A nanobody against the addiction module toxin RelE

The starting design is a nanobody that lies across an N-terminal strand and the following helix of RelE, an addiction module toxin from unclassified Nitrosopumilales. All structures and outcomes here are computed, and none has been tested by experiment.

Target sequence: MRIPVNGTPEFAELYQSLSKNDKLYKELDALLEALAENPQLGDLISFEKIPRSLEKKYPDLDNLLRAEVNRNWRLLYTLVGWPENKTVYVLMAMPHKEYDQLFGY

Starting nanobody: EVQLVESGGGLVQAGESLRLSCAASGSDDDFQYQGWYRQPPGKQREGVAAILGAGIKSYAESVKGRFAISKANAKNTVYLQMNSLRPEDTAVYYCKVKDDLGDYWGQGTQVTVSS

This is the structural model for those sequences.
């Protein structure tokens, strides 16, 4: 059963900025298809590790997951609509260096 | 060259619904982006709703849960169903599509929501 995958406007801007021929576009596309088939394939980020900047930006977050797009890029998403109308909601994707800075590594 | 034909705008009362459509001609079905932006009076143009590659849908927070974007079976027409309209939804709505050759914009359609 496929789960709907939606994105924030910020994610939409990134996605449309890429050429369909870019390796990153193809890798994002493949990950999004995989998430539609298996929404829980990412790693759950424990609630206490969620940066305050994300909590301020998305105050209704009750879960946060991370998936690797490739070696250099990370995708953050949340699962919404539980239990009856589950949706994968992609918040953002970024280079791993920006991810590390966001999480304080 | 891609040509866009928009329809469905108008004047409605708050709480009512409208359905916008955007038909693209002169292109393949291979768009990276199909959706709408809007420009409220005196404000910058802002994204409203879109269908991206892989069928991903995006919505501005202000319309999430009220607006729904969909594609027709013919693949070259997208619809924006706008429910529970509010005066702040008043704007010129522009269809946008994007392929590898560039961005294409519709002429704009006025949506006015009176209180």
């Amino acid at each position: 059963m496929r789960i709907p995958v939606n994105g924030t406007p910020e994610f939409a801007e990134l996605y449309q900025s890429l050429s369909k021929n870019d390796k990153l576009y193809k890798e994002l596309d493949a990950l999004l298809e995989a998430l539609a088939e298996n929404p829980q394939l990412g790693d759950l980020i424990s609630f206490e590790k969620i940066p305050r900047s994300l909590e301020k930006k998305y105050p209704d977050l009750d879960n946060l997951l991370r998936a690797e797009v490739n070696r250099n890029w990370r995708l953050l998403y949340t699962l919404v609509g539980w239990p009856e109308n589950k949706t994968v909601y992609v918040l953002m994707a970024m280079p791993h260096k920006e991810y590390d800075q966001l999480f304080g590594y | 060259e891609v040509q866009l034909v928009e329809s469905g705008g108008g004047l409605v009362q708050a709480g009512e619904s409208l359905r916008l459509s955007c038909a693209a001609s002169g292109s393949d079905d291979d768009f990276q982006y199909q959706g709408w932006y809007r420009q409220p009076p005196g404000k910058q143009r802002e994204g409203v709703a879109a269908i991206l590659g892989a069928g991903i849908k995006s919505y501005a927070e202000s319309v999430k849960g009220r607006f729904a974007i969909s594609k027709a079976n013919a693949k070259n027409t997208v619809y924006l169903q706008m429910n529970s309209l509010r005066p702040e939804d008043t704007a010129v709505y522009y269809c946008k599509v994007k392929d590898d050759l560039g961005d294409y914009w519709g002429q704009g359609t006025q949506v006015t929501v009176s209180s």

Numbering is sequential along each chain, with no antibody scheme. The binder's CDR2 runs beside target Val5 to Gly7 and rests on Ala12 and Tyr15. CDR1 reaches target Leu18 and Lys20, while binder Tyr33, Lys96 and Lys98 surround target Gln16. Each step is compared with the working design, the best so far.

1. Statement: p.Ser58Lys/p.Tyr59Leu/p.Lys96Asn would impair recognition of the target. True? Prediction: true, and severely. Binder Ser58 hydrogen-bonds to the backbone of target Gly7, and Lys96 to target Gln16. With both replaced, no reliable pose emerges, so the starting design stays.

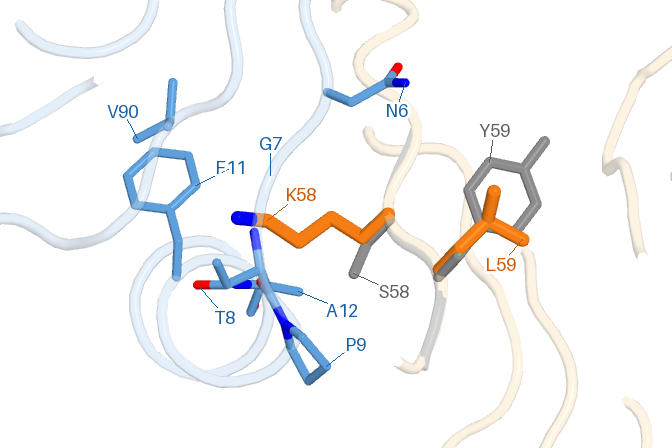
Mutations p.Ser58Lys/p.Tyr59Leu, overlaid on the earlier pose near target Gly7 and Pro9, with old side chains gray, new ones orange and target residues blue. Throughout, dashed lines are the polar contacts of just the one model drawn; the text counts only contacts that most of the models share.

2. What does p.Ser58Asn/p.Tyr59Phe/p.Lys96Thr do to target engagement? Prediction: probably much weaker engagement. Asparagine and threonine can form hydrogen bonds, yet the variant finds no dependable placement. Threonine may be too short to reach target Gln16 as lysine does.

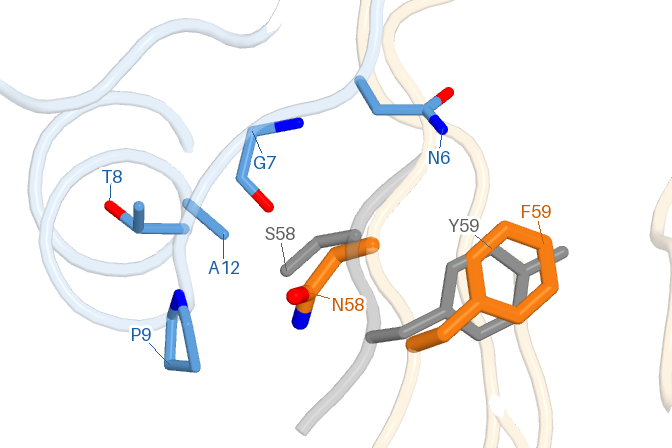
Mutations p.Ser58Asn/p.Tyr59Phe beside target Gly7, Pro9 and Ala12.

3. Hypothetically, would p.Asp30Glu/p.Gln32Ala/p.Ala54His make binding worse or better? Prediction: worse. Binder Gln32 bonds to the backbone of target Leu18 and leans on Lys20. Alanine has no side-chain donor and little reach, a plausible cost, though the new pose is too uncertain to tell.

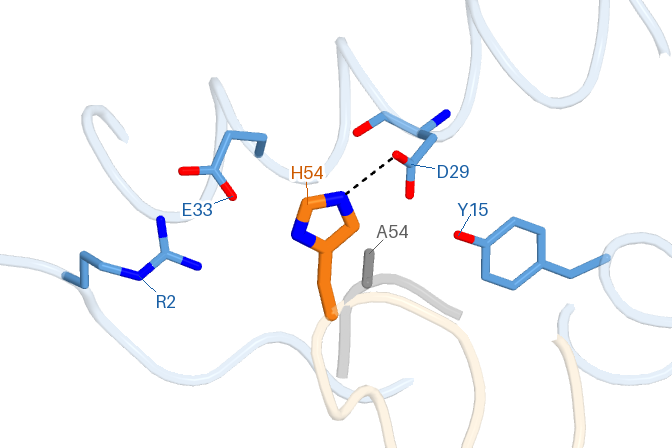
Mutation p.Ala54His near target Tyr15, Asp29 and Glu33.

4. What's the verdict on p.Asp30Thr/p.Leu52Thr/p.Lys57His? Prediction: unfavourable, with far weaker binding and no settled pose. Binder residues 30 and 57 bond through their backbones, whereas Leu52 covers target Ala12 and Tyr15. Smaller, more polar threonine may cover that patch poorly.

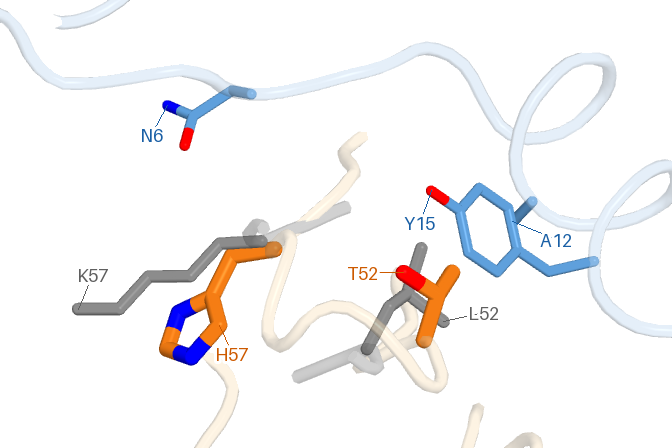
Mutations p.Leu52Thr/p.Lys57His with target Asn6, Ala12 and Tyr15.

5. Which word fits binding by p.Ala54Gln/p.Ile56Gly/p.Tyr59Asp, stronger or weaker? Prediction: weaker. Binder Ile56 nestles against target Val5, Asn6 and Leu32, and glycine removes that side chain. The other two residues only graze the target beforehand, but the variant's uncertain placement leaves the cause open.

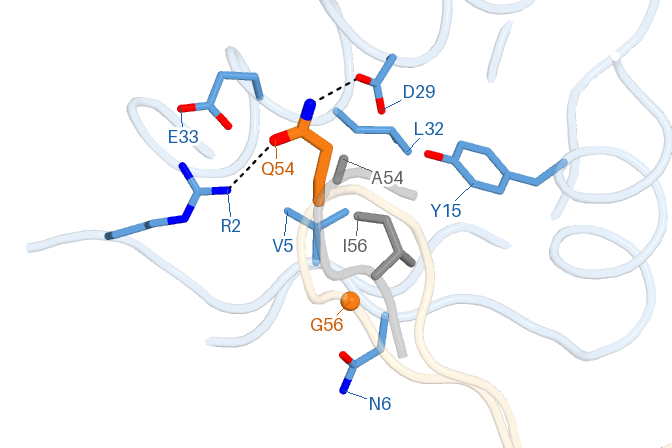
Mutations p.Ala54Gln/p.Ile56Gly near target Val5, Leu32 and Glu33.

6. Could p.Gln32His/p.Ile56Val/p.Ser58Val weaken the interaction? Prediction: unlikely; it should strengthen it. Binder Val58 trades serine's hydrogen bond for packing on target Gly7, Pro9 and Ala12, a largely nonpolar surface that seems to suit it. His32 keeps the bond to target Leu18 and adds Tyr25, while Val56 keeps isoleucine's partners. Binder Leu52 also gains target Phe11, and Ala54 gains Leu32 and Glu33. This becomes the working design.

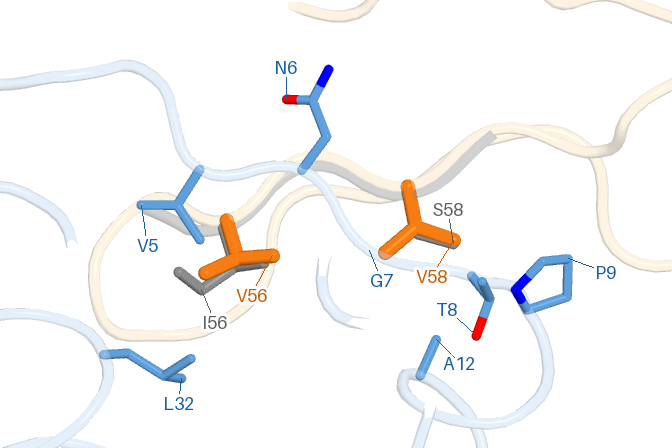
Mutations p.Ile56Val/p.Ser58Val against target Val5, Gly7, Pro9, Ala12 and Leu32.

7. Statement: p.Tyr33Thr/p.Gly53Gln/p.Asp100Arg would impair recognition. True? Prediction: true, greatly, with no credible pose. The binder loses the Tyr33 ring on target Gln16 and gains bulk where Gly53 bonds to target Tyr15. Arginine also puts positive charge where Asp100 meets target Lys20, possibly causing repulsion.

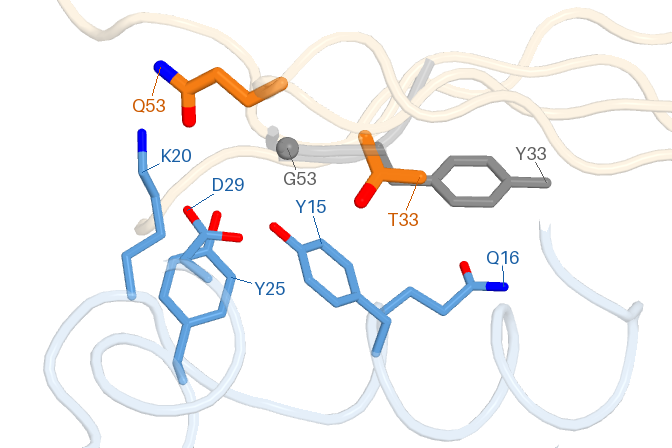
Mutations p.Gly53Gln/p.Tyr33Thr, overlaid on the earlier pose near target Tyr15, Gln16 and Tyr25.

8. How does p.Ala54Lys/p.Gly55Ser/p.Tyr59Trp affect engagement? Prediction: probably stronger engagement. Binder Trp59 lays its broad ring on target Asn6, where tyrosine only brushed Gly7 and Pro9. Lys54 gives up alanine's packing, and both it and Ser55 merely skim target Glu33. Binder His32 loses target Tyr25 and Gly53 loses its bond, so the contacts explain the gain only partly. All three mutations carry forward.

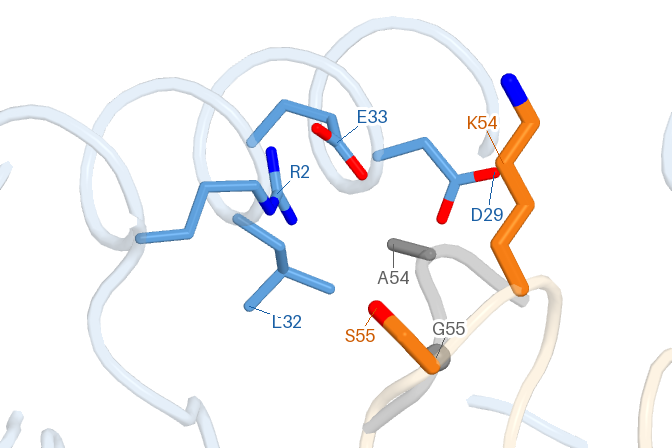
Mutations p.Ala54Lys/p.Gly55Ser near target Arg2, Asp29, Leu32 and Glu33.

9. Would p.Asp30Gln/p.Leu52Phe/p.Gly53Pro make binding worse or better? Prediction: much worse, without a trustworthy pose. Binder Leu52 fits against target Phe11, Ala12 and Tyr15, where a rigid ring may crowd. Proline also restricts the backbone next door, perhaps reshaping CDR2.

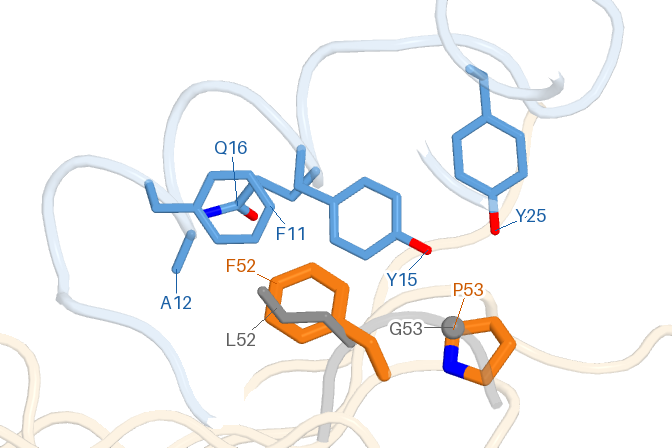
Mutations p.Leu52Phe/p.Gly53Pro beside target Phe11, Ala12 and Tyr15.

10. What's the verdict on p.His32Gln/p.Val56Trp/p.Lys57Leu? Prediction: favourable; binding improves. Binder Trp56 keeps target Val5 and Leu32, leaves Asn6, adds Tyr15 and Glu33, and hydrogen-bonds to Asp29. A large ring carrying a donor appears well matched to this mixed surface. Gln32 holds target Leu18 and regains Tyr25, while Leu57 keeps the backbone bond to target Gly7 but not Val5. Binder Tyr37 gains bonds to target Glu13 and Gln16. This is the new working design.

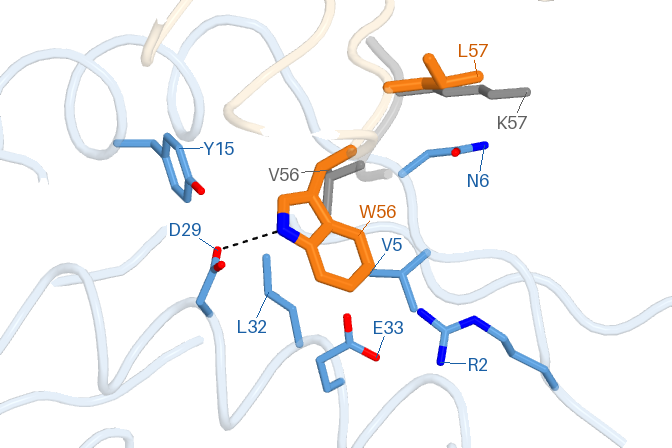
Mutations p.Val56Trp/p.Lys57Leu among target Val5, Tyr15, Asp29, Leu32 and Glu33.

11. Is binding by p.Gln32Met/p.Gly53Ile/p.Trp56Ile stronger or weaker? Prediction: far weaker. Binder Met32 still touches target Lys20 and Tyr25 but loses the Leu18 hydrogen bond. Ile56 swaps tryptophan's whole network for target Asn6 alone, and binder Asp100 lets go of target Ser19. Ile53 packing on target Tyr15 and a salt bridge from binder Lys54 to target Asp29 apparently cannot compensate.

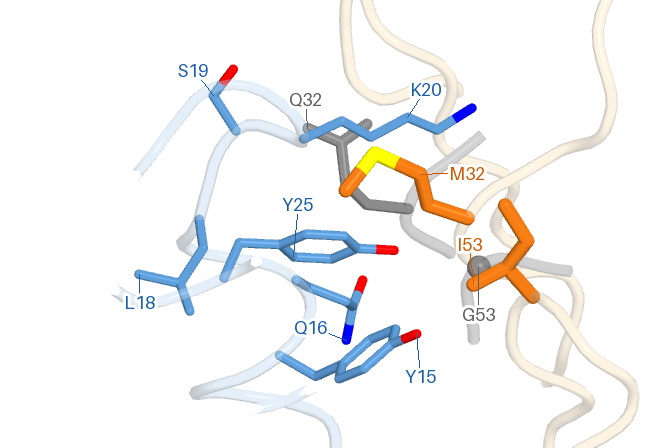
Mutations p.Gln32Met/p.Gly53Ile near target Tyr15, Leu18, Lys20 and Tyr25.

12. Could p.Tyr33Leu/p.Leu52Gln/p.Asp100Glu weaken the interaction? Prediction: yes, likely by a lot, and the pose becomes unreliable. Glutamine brings a polar amide to the patch around target Phe11, and leucine removes the ring on target Gln16. Glutamate keeps the charge but may overshoot Asp100's bonds to target Ser19 and Lys20.

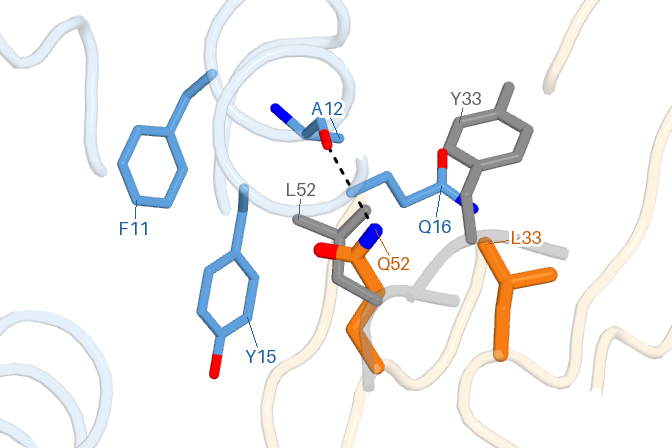
Mutations p.Leu52Gln/p.Tyr33Leu by target Phe11, Ala12, Tyr15 and Gln16.

13. Statement: p.Asp29Trp/p.Tyr33Val/p.Val58Ile would impair recognition. True? Prediction: true, badly, with no clear placement. Binder Asp29 has no steady contact to lose, but the ring on target Gln16 goes again. Val58 already meets target Gly7, Thr8, Pro9 and Ala12, so an extra carbon may not fit.

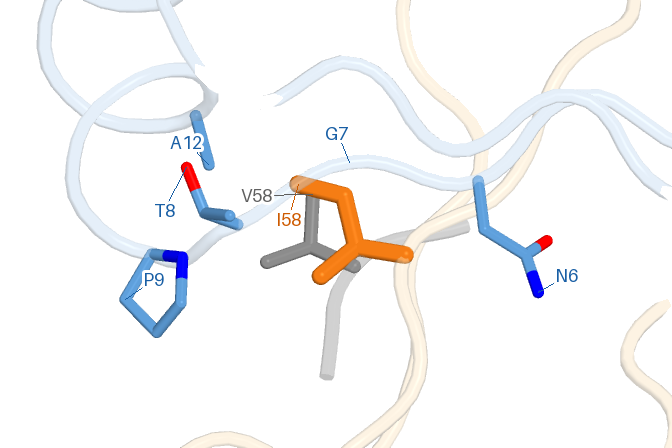
Mutation p.Val58Ile beside target Gly7, Thr8, Pro9 and Ala12.

14. What follows for engagement from p.Gln32His/p.Gly53Val/p.Lys96His? Prediction: probably far weaker engagement, with no firm pose. His32 is tolerated in step 6, so suspicion falls on the others. Valine adds bulk near target Tyr15 and Tyr25, and histidine replaces the lysine bonded to target Gln16.

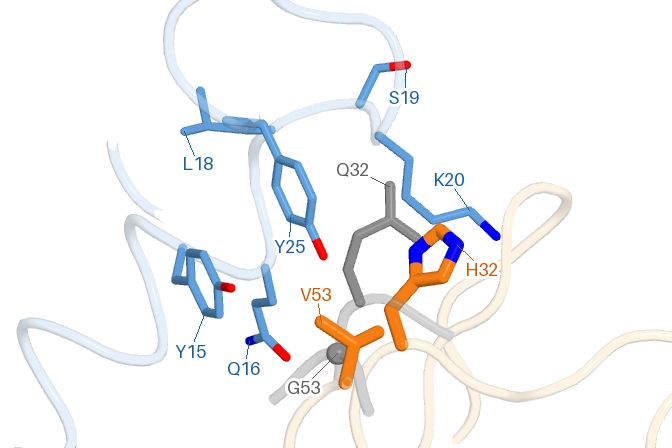
Mutations p.Gln32His/p.Gly53Val near target Tyr15, Leu18, Lys20 and Tyr25.

15. Would p.Asp30Glu/p.Lys54Pro/p.Trp59Tyr make binding worse or better? Prediction: neither; it stays about level. Binder Glu30 keeps target Lys20 and adds a bond to Tyr25, while Pro54 replaces a lysine with no steady partner. Tyr59 loses packing on target Asn6 and backbone bonds to Gly7 and Tyr89, though binder Lys64 now meets target Tyr89. Gains and losses may cancel, and the working design stays.

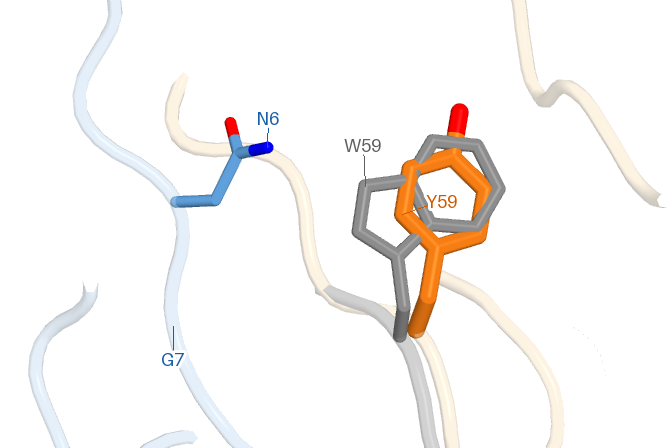
Mutation p.Trp59Tyr beside target Asn6 and Gly7.

16. What's the verdict on p.Asp30Gln/p.Leu57Thr/p.Asp100Phe? Prediction: unfavourable, with much weaker binding and an unresolved pose. Two negative charges vanish near target Lys20, and phenylalanine cannot reproduce Asp100's side-chain hydrogen bonding. Binder Leu57 bonds through its backbone, so threonine's part is unclear.

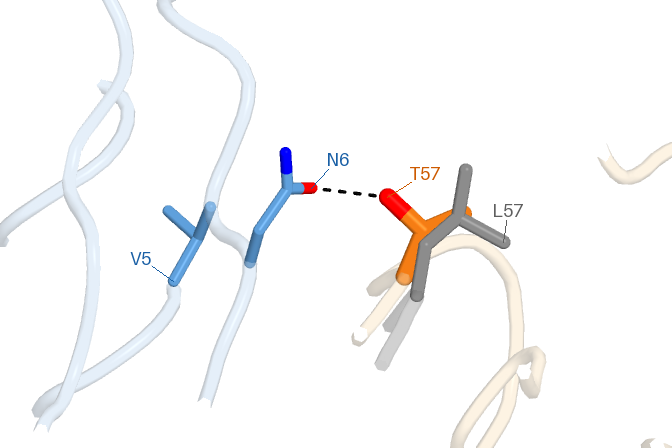
Mutation p.Leu57Thr next to target Val5 and Asn6.

17. Stronger or weaker: which describes binding by p.Trp56Ile/p.Leu57Ile/p.Lys98Leu? Prediction: far weaker. Binder Ile57 still bonds to target Gly7, and Leu98 still rests on target Gln16. Ile56, however, reaches only target Asn6 and Leu32, and the binder's bonds to target Asp29, Leu18 and Tyr89 disappear. As in step 11, losing tryptophan is a likely cost.

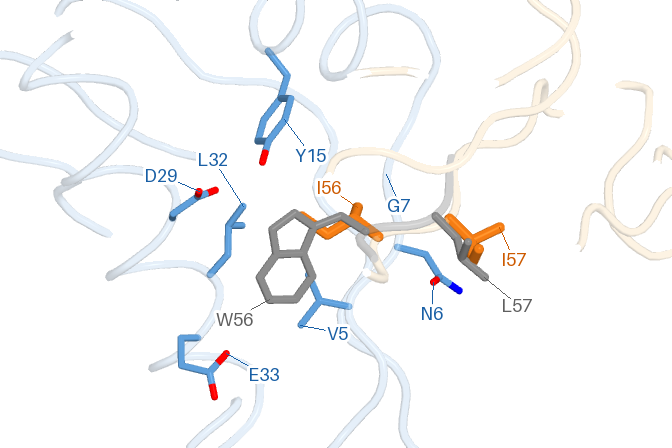
Mutations p.Trp56Ile/p.Leu57Ile among target Asn6, Gly7, Asp29 and Leu32.

18. Could p.Asp30Val/p.Leu52Tyr/p.Val58Thr weaken the interaction? Prediction: yes, likely sharply, and no convincing pose remains. Tyrosine may crowd target Phe11 and Tyr15, while threonine puts a hydroxyl into valine's nonpolar seat by target Pro9. Valine at binder position 30 removes a charge near target Lys20.

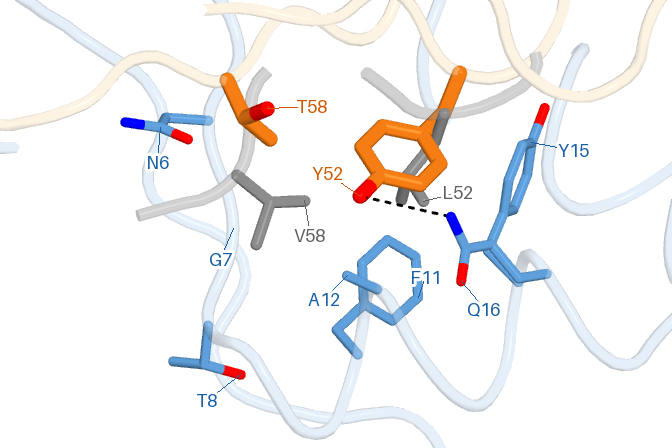
Mutations p.Leu52Tyr/p.Val58Thr near target Gly7, Phe11, Ala12 and Tyr15.

The best design comes from step 10, with a confidently modelled interface and predicted binding far better than the start. Its net mutations, all in CDR2, are p.Ala54Lys/p.Gly55Ser/p.Ile56Trp/p.Lys57Leu/p.Ser58Val/p.Tyr59Trp.

Final nanobody: EVQLVESGGGLVQAGESLRLSCAASGSDDDFQYQGWYRQPPGKQREGVAAILGKSWLVWAESVKGRFAISKANAKNTVYLQMNSLRPEDTAVYYCKVKDDLGDYWGQGTQVTVSS

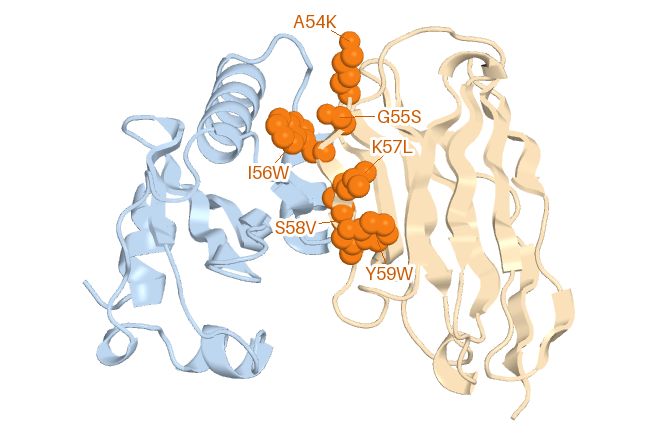
The final complex, with the target pale blue, the binder pale orange and side chains changed from the start as orange spheres.

What does this target want? Mutations always come in threes, so each preference is an inference. The predictions favor a CDR2 whose backbone pairs with target Gly7 at binder positions 57 and 59. They favor tryptophan at 56, spanning target Val5, Tyr15 and Leu32 while bonding to Asp29, compact valine at 58 against target Pro9 and Ala12, and leucine at 52 against target Phe11.

They also favor binder Tyr33, Tyr37, Lys96 and Lys98 around target Gln16, a donor such as glutamine or histidine at 32 for the target Leu18 backbone, and an acidic residue at 30 with aspartate at 100 near target Lys20. Binder positions 54 and 59 appear more forgiving. The predictions argue against shrinking Trp56, giving Gly53 a side chain, or replacing Tyr33, Leu52, Val58, Lys96 or Asp100, even with close relatives.